A lone cysteine lies on a strand of the binding site, amid charged loops and helices. The target is an ArsR-family DNA-binding transcriptional regulator from Cryobacterium, and the binder is an antibody Fv. None of these designs was made or assayed; structures and outcomes alike are computed.

Target: MHADAHGAVTYDIVYLLPAVDVVAELANPVRMKIILALRETEMSANHLADIVDGSPRIVARQLARPSAAGIVAERNHGLRVFYCLANEHVADLAINGVLQAQHAVPTEPDTRPSP

Starting design: VH: QVQLQESGPGLVKPSETLSLTCTVSGGSISTSNVRWGWIRQPPGKGLEWIGSINHSGSTNYNPSLKSRVTISVDTSKNQFSLKMNSMTAADTAVYYCARADFPPPDARGGRRYTYLAYWGQGTLVTVSS VL: QSALTQPPSVSGAPGQRVAISCTGSSANIGDVDNVHWYQQLPRTAPKLLIYGDKERASGVPDRFSGSQSGTSASLVITGLQPEDEADYFCQSQDYKSHAKVFGTGTKVTVL

Predicted structure:
């Protein structure tokens, strides 16, 4: 069974196993950084490479599994490769992971929210 | 169909905090694939993006304003808001709220980018003693 | 950080073609082909005109077209009409911060 007509979360095992796979794709700092970078627009492989201090080949390698899982879409235009998120859900998950970590890590007093 | 309406004081004293609210009608603030944003325009000048928020509370701010800006969302009231501390005369502007669309990729050209699809009418905020 | 550069004004007679340039850098236009355009009629809020370099917003006539090459984008108005007299702003985003970056604005005058 899919999510109901209202989009409410179901606890069906048929969805929990794929959901664990989605969470597992975020269990890498480089992939998490890429996912966060894609939250508002598609990005070229070159821009993503710069963000992660790597190469377009490293970006492609890190995104192979997320792309196969349908979390990330890729588009080619000539020799340029662009990536985008299929939807907001994985970005929101990554953001909430960072927010959770910020509550757990001692910092100087700074109460302003930061994405 | 979707409409945005700014509300708040038109006059703010120097060093005080601006507080504006944008009420969303004809649609839900909890809509997926959108962000809710604030933009300002000093009289006779260009547009400056202030920041945005999605329904889950994720914010993104203009780095030049980040230290004094807070954007929040109240889904129960279908509203989002702007607070800007330490106002000066340079902050006198028309303030717009807007909905930024971030549509999912389509089947053949899957481009995904954020653009400001709907704008409020704007409200003039003057910073004066 | 920095605004995208547009000419302060362009003008044309009714029926003519005008072009508005929008120049950025690799940080905001270059490798990311996502420039949007807004029309602001006098004393009104801006209105989305073009998104994603070349896609017209709903209700925008086909005499408005957009394109991008390198770190520059262009809005072209053909068959210029008196109602096209307005300010036009381009917009991209900084790829690191995701901050929206507007152009300096161009006033189109219909002679």
């Amino acid at each position: 069974m899919h999510a109901d007509a209202h989009g409410a979360v179901t606890y069906d095992i048929v969805y929990l196993l794929p959901a664990v796979d989605v969470v597992a794709e975020l269990a890498n700092p480089v992939r998490m950084k890429i996912i966060l970078a894609l939250r508002e627009t598609e990005m070229s492989a070159n821009h993503l490479a710069d963000i992660v201090d790597g190469s377009p080949r490293i970006v492609a390698r890190q995104l192979a599994r997320p792309s196969a899982a349908g979390i990330v879409a890729e588009r080619n235009h000539g020799l340029r490769v662009f990536y985008c998120l299929a939807n907001e859900h994985v970005a929101d998950l990554a953001i909430n992971g960072v927010l959770q970590a910020q509550h757990a890590v001692p910092t100087e007093p700074d109460t302003r929210p930061s994405p | 169909q979707v409409q945005l309406q700014e509300s708040g004081p038109g006059l703010v004293k120097p060093s005080e905090t601006l507080s504006l609210t944008c009420t969303v009608s004809g649609g839900s603030i909890s809509t997926s694939n959108v962000r809710w944003g604030w933009i300002r325009q000093p009289p006779g000048k260009g547009l400056e993006w202030i920041g945005s928020i999605n329904h889950s509370g994720s914010t993104n701010y203009n780095p030049s304003l980040k230290s004094r800006v807070t954007i929040s969302v109240d889904t129960s009231k279908n509203q989002f808001s702007l607070k800007m501390n330490s106002m000066t005369a340079a902050d006198t502007a028309v303030y717009y709220c807007a909905r930024a669309d971030f549509p999912p990729p389509d089947a053949r050209g899957g481009r995904r980018y954020t653009y400001l699809a709907y704008w409020g009418q704007g409200t003039l905020v003057t910073v004066s003693s | 950080q920095s605004a995208l550069t547009q000419p302060p004004s362009v003008s044309g007679a009714p029926g003519q073609r005008v072009a508005i340039s929008c120049t950025g850098s690799s940080a905001n236009i270059g490798d990311v082909d996502n420039v949007h355009w807004y029309q602001q009629l006098p004393r009104t809020a801006p209105k989305l005109l073009i998104y994603g370099d070349k896609e017209r917003a709903s209700g925008v006539p086909d005499r408005f077209s957009g394109s991008q090459s390198g770190t520059s984008a262009s809005l072209v108005i053909t068959g210029l009409q008196p109602e096209d007299e307005a300010d036009y702003f381009c917009q991209s985003q900084d790829y690191k911060s995701h901050a929206k970056v507007f152009g300096t604005g161009t006033k189109v005058t219909v002679l």

H: and L: mark the binder's heavy and light chains, each numbered sequentially; unprefixed residues are the target's. Each step modifies the working design, the best so far, and is compared with it.

## Step 1

Problem: How does H:D106→P + H:T114→N, in CDR-H3, fare?

Solution: It greatly underperforms in silico and is dropped. H:D106 has no steady contact, while H:T114 hydrogen-bonds to the E40 backbone. The variant cannot be placed reliably, leaving the cause unclear.

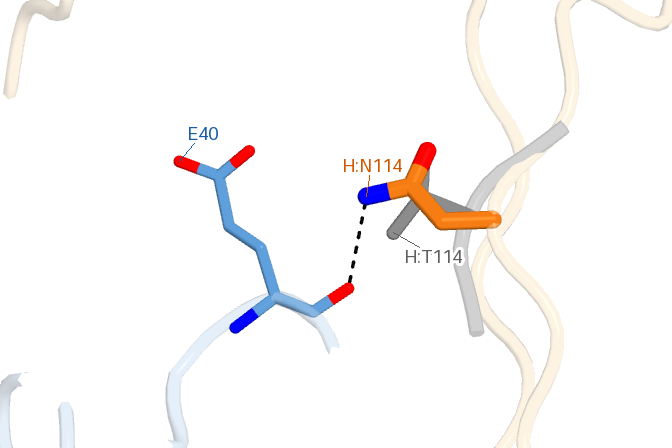
H:T114→N beside E40, with the old side chain gray, the new orange and the target blue. Each close-up shows one of several predicted models, with close polar atoms joined by dashes; the text goes by what most predictions agree on, which may be fewer bonds.

## Step 2

Problem: What follows from L:D31→Q + L:Y95→Q?

Solution: Predicted binding is far weaker, with no dependable pose. In CDR-L1, L:D31 salt-bridges R80 and hydrogen-bonds to S44 and N46. In CDR-L3, L:Y95 lies against M43, H47 and I51 and hydrogen-bonds to D50. Glutamine supplies neither charge nor ring, so either loss could matter.

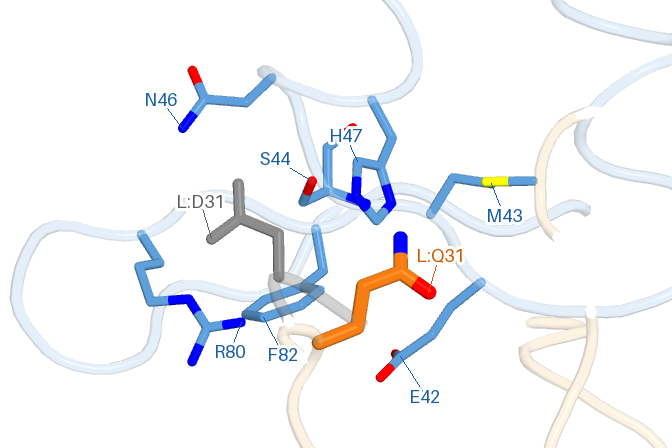
L:D31→Q overlaid on the earlier pose, near S44, N46 and R80.

## Step 3

Problem: What about the nonpolar pair L:D31→F + L:Y95→A?

Solution: It is predicted to be strongly deleterious, and placement is uncertain. Phenylalanine cannot salt-bridge R80, and alanine is probably too small to cover M43 and I51.

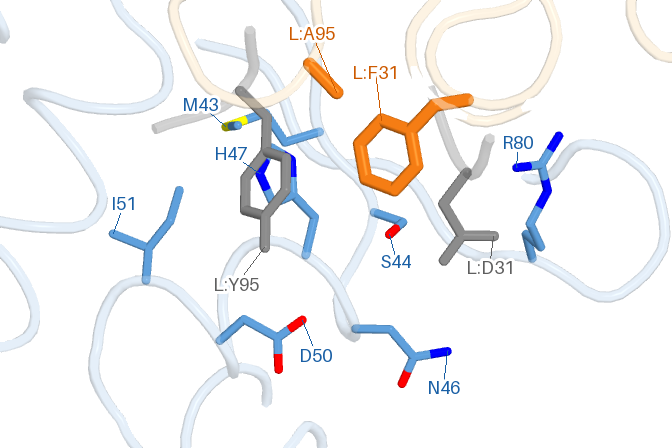
L:D31→F + L:Y95→A with M43, H47, I51 and R80.

## Step 4

Problem: How does H:G109→V + H:Y113→F + L:V32→T + L:Y95→N compare?

Solution: It underperforms badly in silico, yielding no trustworthy complex. The first three positions only graze the target, so the lost L:Y95 ring is the main suspect.

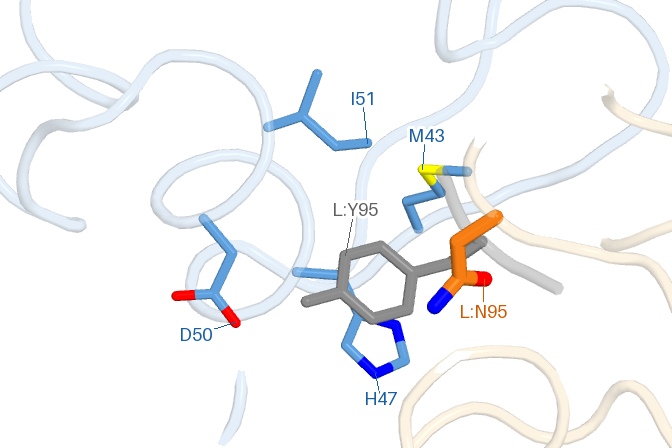
L:Y95→N among M43, H47, D50 and I51.

## Step 5

Problem: What does H:S58→D + L:D31→V do?

Solution: Predicted binding is much weaker, and the pose is unresolved. H:S58, in CDR-H2, merely brushes I95; valine's inability to replace the polar bonds of L:D31 seems the likelier cause.

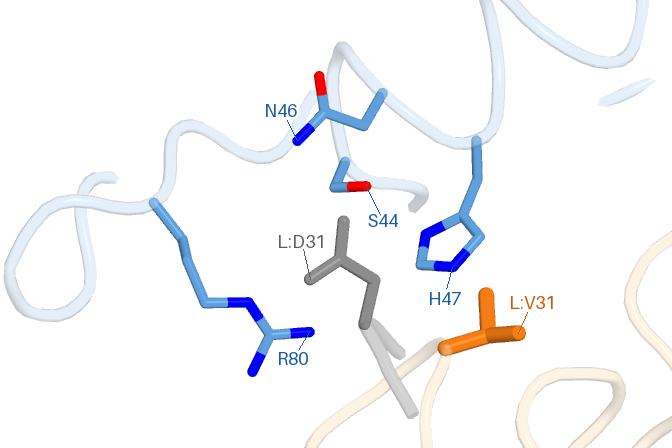
L:D31→V near S44, N46, H47 and R80.

## Step 6

Problem: How does H:V34→M + H:P105→L + H:D106→P + H:T114→N fare?

Solution: It greatly outperforms the start in silico and becomes the working design. H:L105 keeps proline's packing against C84 and A86 and adds a backbone hydrogen bond with A86, plausibly because leucine has the amide hydrogen that proline lacks. H:N114 bonds to the side chain of E40 as well as its backbone. H:M34, in CDR-H1, only grazes E88, and H:P106 makes no steady contact. Elsewhere, H:R35 gains a salt bridge to E88.

The difference from step 1 is H:V34→M + H:P105→L. The contacts point to leucine, though neither is tested alone.

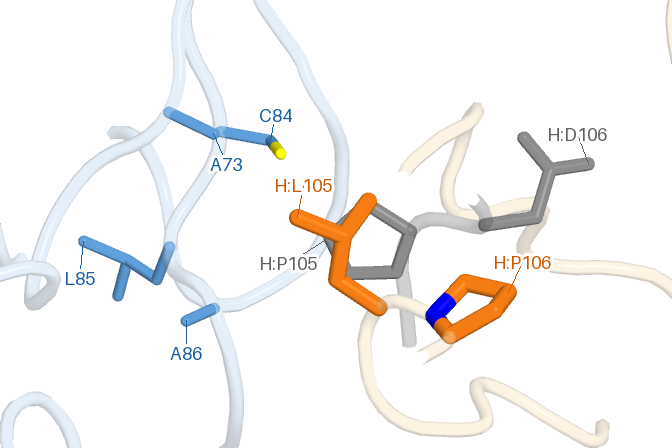
H:P105→L + H:D106→P with A73, C84, L85 and A86.

## Step 7

Problem: What is the effect of H:H55→S + L:Q93→W?

Solution: The pair is predicted to be beneficial and is carried forward. In CDR-L3, L:Q93 rests against T41, whereas the broader tryptophan also covers E40. In CDR-H2, serine gives up a faint D92 contact. The pose shifts, with H:S52 now bonding to E40 and H:N54 to E88. Either substitution may contribute.

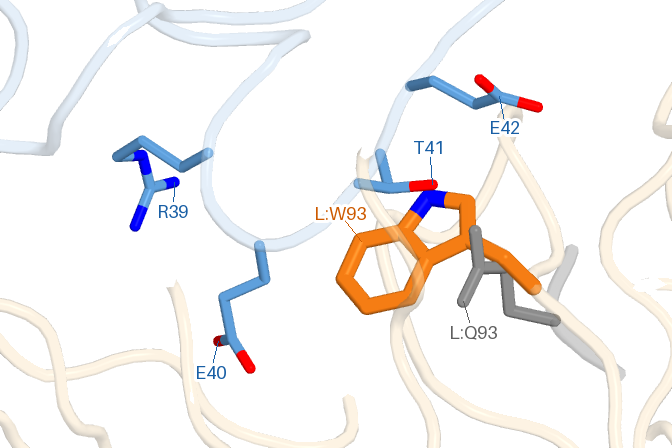
L:Q93→W beside R39, E40, T41 and E42.

## Step 8

Problem: How does H:R35→Y + H:F102→Y + H:P104→G + H:P106→Y compare?

Solution: It underperforms in silico and is set aside. H:Y106 gains an E42 hydrogen bond and packing along A73–R75, and H:Y102 reaches L85. However, tyrosine forfeits the salt bridges from H:R35 to E40 and E88, and CDR-H3 loses bonds to E74 as the pose shifts. These losses apparently outweigh the added packing.

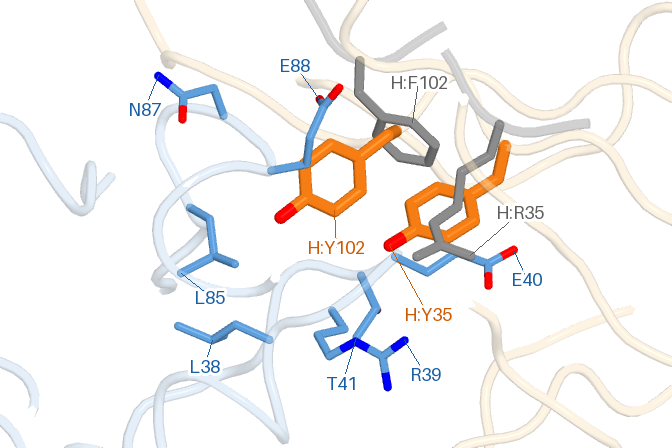
H:F102→Y + H:R35→Y near E40, L85 and E88.

## Step 9

Problem: What happens with L:D31→S + L:D33→N, both in CDR-L1?

Solution: Predicted binding is far weaker. L:D33 salt-bridges R75 and R80 and contacts H77 and F82; asparagine only skims H47. L:S31 hydrogen-bonds to R80 but loses S44 and N46. Neutral polar groups seem poor replacements for acids at this basic patch.

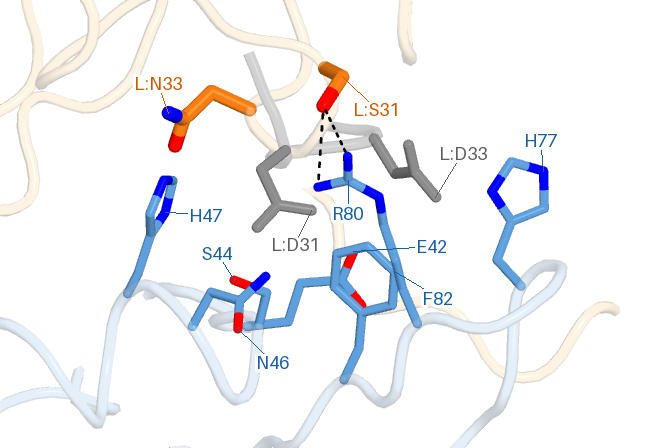
L:D31→S + L:D33→N with S44, N46, H77 and R80.

## Step 10

Problem: What comes of H:S58→Y + H:P104→T + L:A27→G + L:D31→Q?

Solution: The set is predicted to be highly deleterious, with no credible pose. Only L:D31 has substantial contacts beforehand, which again suggests that its carboxylate matters.

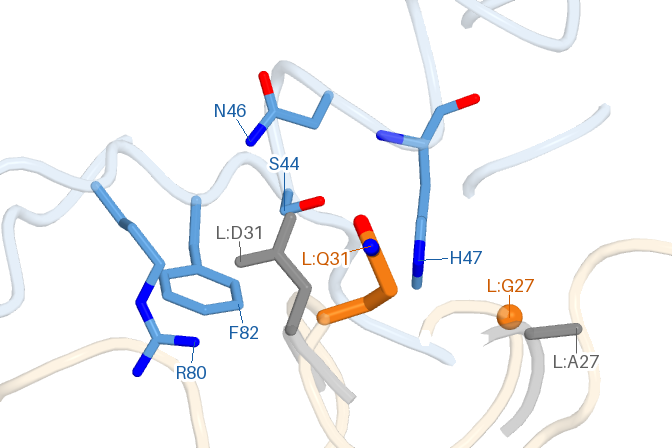
L:D31→Q + L:A27→G overlaid on the earlier pose, near H47 and R80.

## Step 11

Problem: How does H:R35→P + H:L105→T + H:R112→V + L:G30→P fare?

Solution: It underperforms severely in silico. In a shifted pose, H:P35 touches E40 without salt bridges, and H:T105 loses the A86 bond. H:V112 still lies against T41 and C84 but lacks arginine's bonds to the L85 and A86 backbone. L:P30 trades an H47 hydrogen bond for packing. Lost polar anchoring is a plausible explanation.

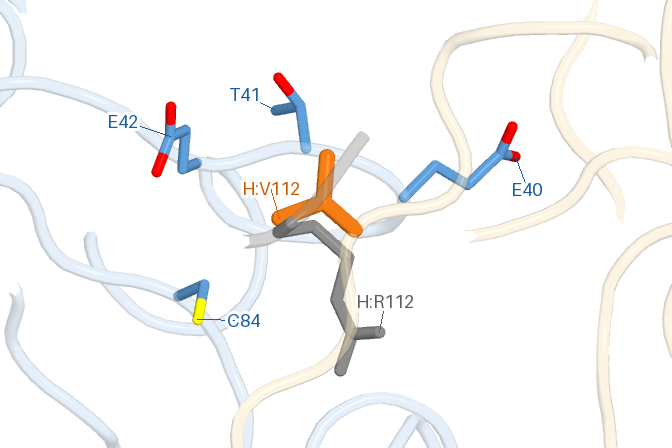
H:R112→V near T41, E42 and C84, with the old binder overlaid on the new pose.

## Step 12

Problem: What about H:R35→F + H:S56→N + H:P103→E + H:R112→K?

Solution: Much weaker binding is predicted. H:F35 keeps packing but cannot pair with acids. As the pose moves, H:K112 salt-bridges E88 but leaves L85 and A86, perhaps for want of arginine's branched hydrogen-bonding tip. H:N56 preserves the D92 bond, and H:E103 finds no steady partner.

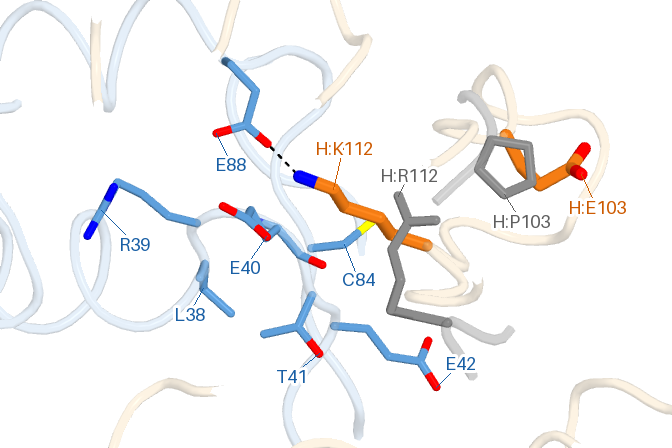
H:R112→K + H:P103→E with E42, C84 and E88.

## Step 13

Problem: What does H:A107→P + L:D33→G do?

Solution: Predicted binding is weaker. Neither new residue holds a steady contact. Proline loses alanine's backbone bond with E74, possibly because it cannot donate one, and glycine has no side chain to offer R75 and R80.

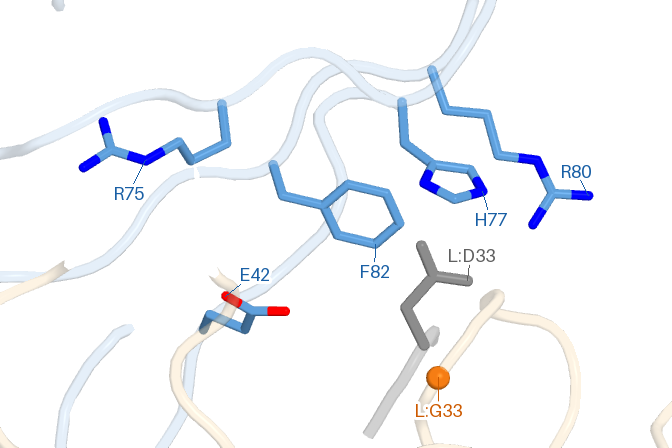
L:D33→G near R75, H77, R80 and F82.

## Step 14

Problem: How does H:N54→H + H:P106→N + L:G30→I + L:K96→L compare?

Solution: It underperforms by a wide margin in silico and cannot be positioned reliably. H:N54 bonds to E88 and D92, and the L:G30 backbone to H47. Bulkier replacements may disturb these bonds, but the contacts do not settle the cause.

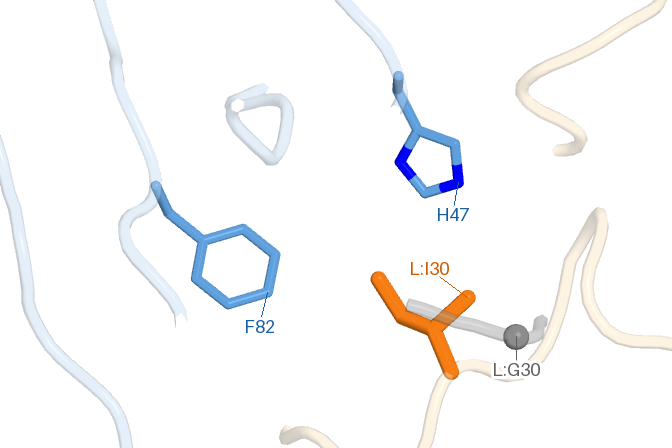
L:G30→I beside H47 and F82.

## Step 15

Problem: What follows from H:P103→S + H:A107→E + L:D31→A + L:H98→L?

Solution: A strongly deleterious effect is predicted. The pose shifts, L:A31 loses aspartate's polar bonds, and L:L98 gives up histidine's packing against A37 and R39. H:E107 loses the backbone bond with E74, perhaps through charge repulsion.

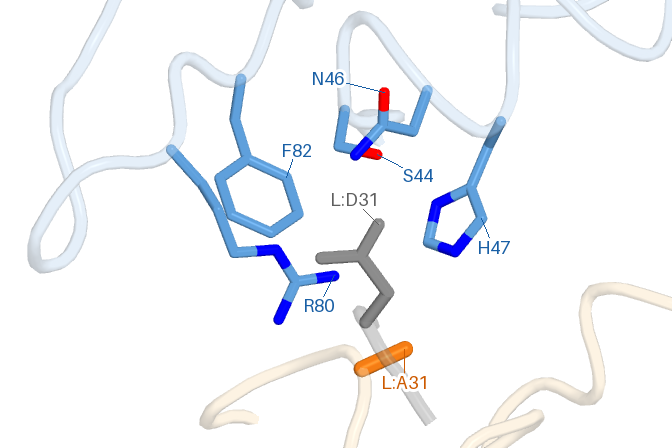
L:D31→A with S44, N46, H47 and R80.

## Step 16

Problem: What is the effect of H:N60→R + H:P104→V + L:D33→S + L:W93→F?

Solution: Predicted binding is far weaker, and no convincing pose emerges. The substitutions remove the acid facing R75 and R80, replace an E40 hydrogen-bond partner at H:N60, and shrink the ring over E40 and T41. Any of these could contribute.

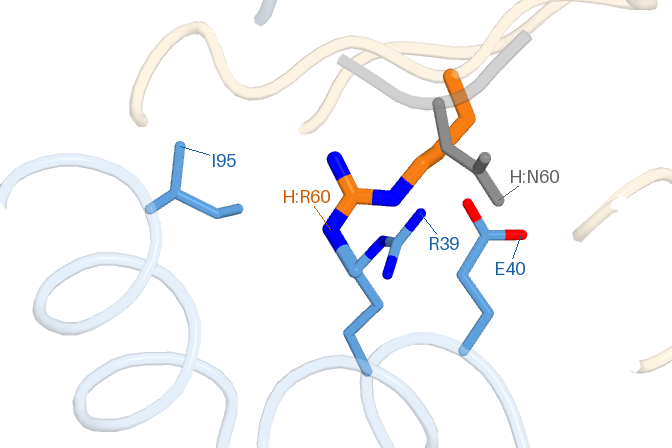
H:N60→R near R39, E40 and I95.

## Step 17

Problem: How does H:S58→G + L:D31→G fare?

Solution: It greatly underperforms in silico. H:S58 has little contact to lose. L:G31 bonds to H47 through its backbone, which apparently cannot make up for the lost bonds to S44, N46 and R80.

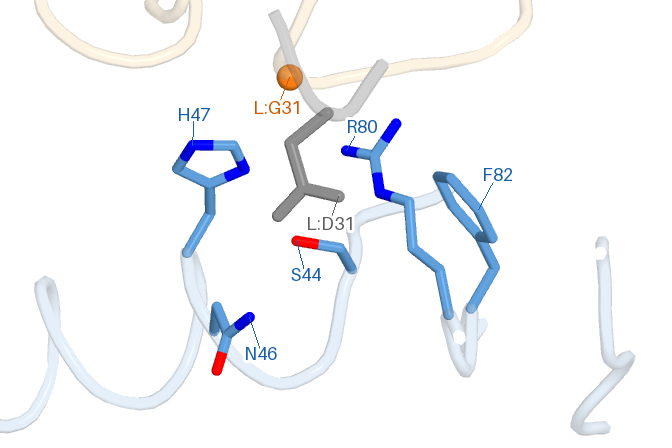
L:D31→G beside S44, N46, H47 and R80.

## What this target wants

The best design comes from step 7 and far outperforms the start in silico, with a confidently modelled interface. It carries H:V34→M + H:H55→S + H:P105→L + H:D106→P + H:T114→N + L:Q93→W.

Final design: VH: QVQLQESGPGLVKPSETLSLTCTVSGGSISTSNMRWGWIRQPPGKGLEWIGSINSSGSTNYNPSLKSRVTISVDTSKNQFSLKMNSMTAADTAVYYCARADFPPLPARGGRRYNYLAYWGQGTLVTVSS VL: QSALTQPPSVSGAPGQRVAISCTGSSANIGDVDNVHWYQQLPRTAPKLLIYGDKERASGVPDRFSGSQSGTSASLVITGLQPEDEADYFCQSWDYKSHAKVFGTGTKVTVL

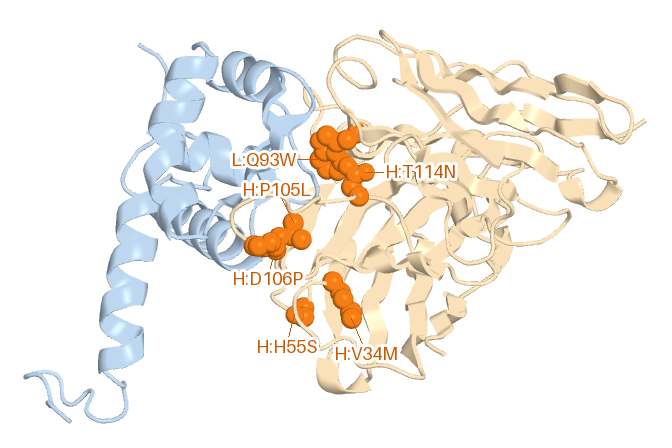
The final complex, with the target pale blue, the binder pale orange and substituted side chains as orange spheres.

No substitution is tested alone, so individual preferences are inferred. The predictions favor complementary charges: acids at L:D31 and L:D33 for the basic patch around R80, and H:R35 for E40 and E88. They favor large aromatics at L:Y95, over M43 and I51, and L:W93, over E40 and T41. In CDR-H3, they favor backbones able to hydrogen-bond at H:L105 and H:A107, facing A86 and E74, with H:R112 lying against C84 and bonding to the adjacent backbone.

They disfavor neutralizing those charges, shrinking those rings, or placing proline where the backbone bonds to the target, even when extra packing is gained elsewhere.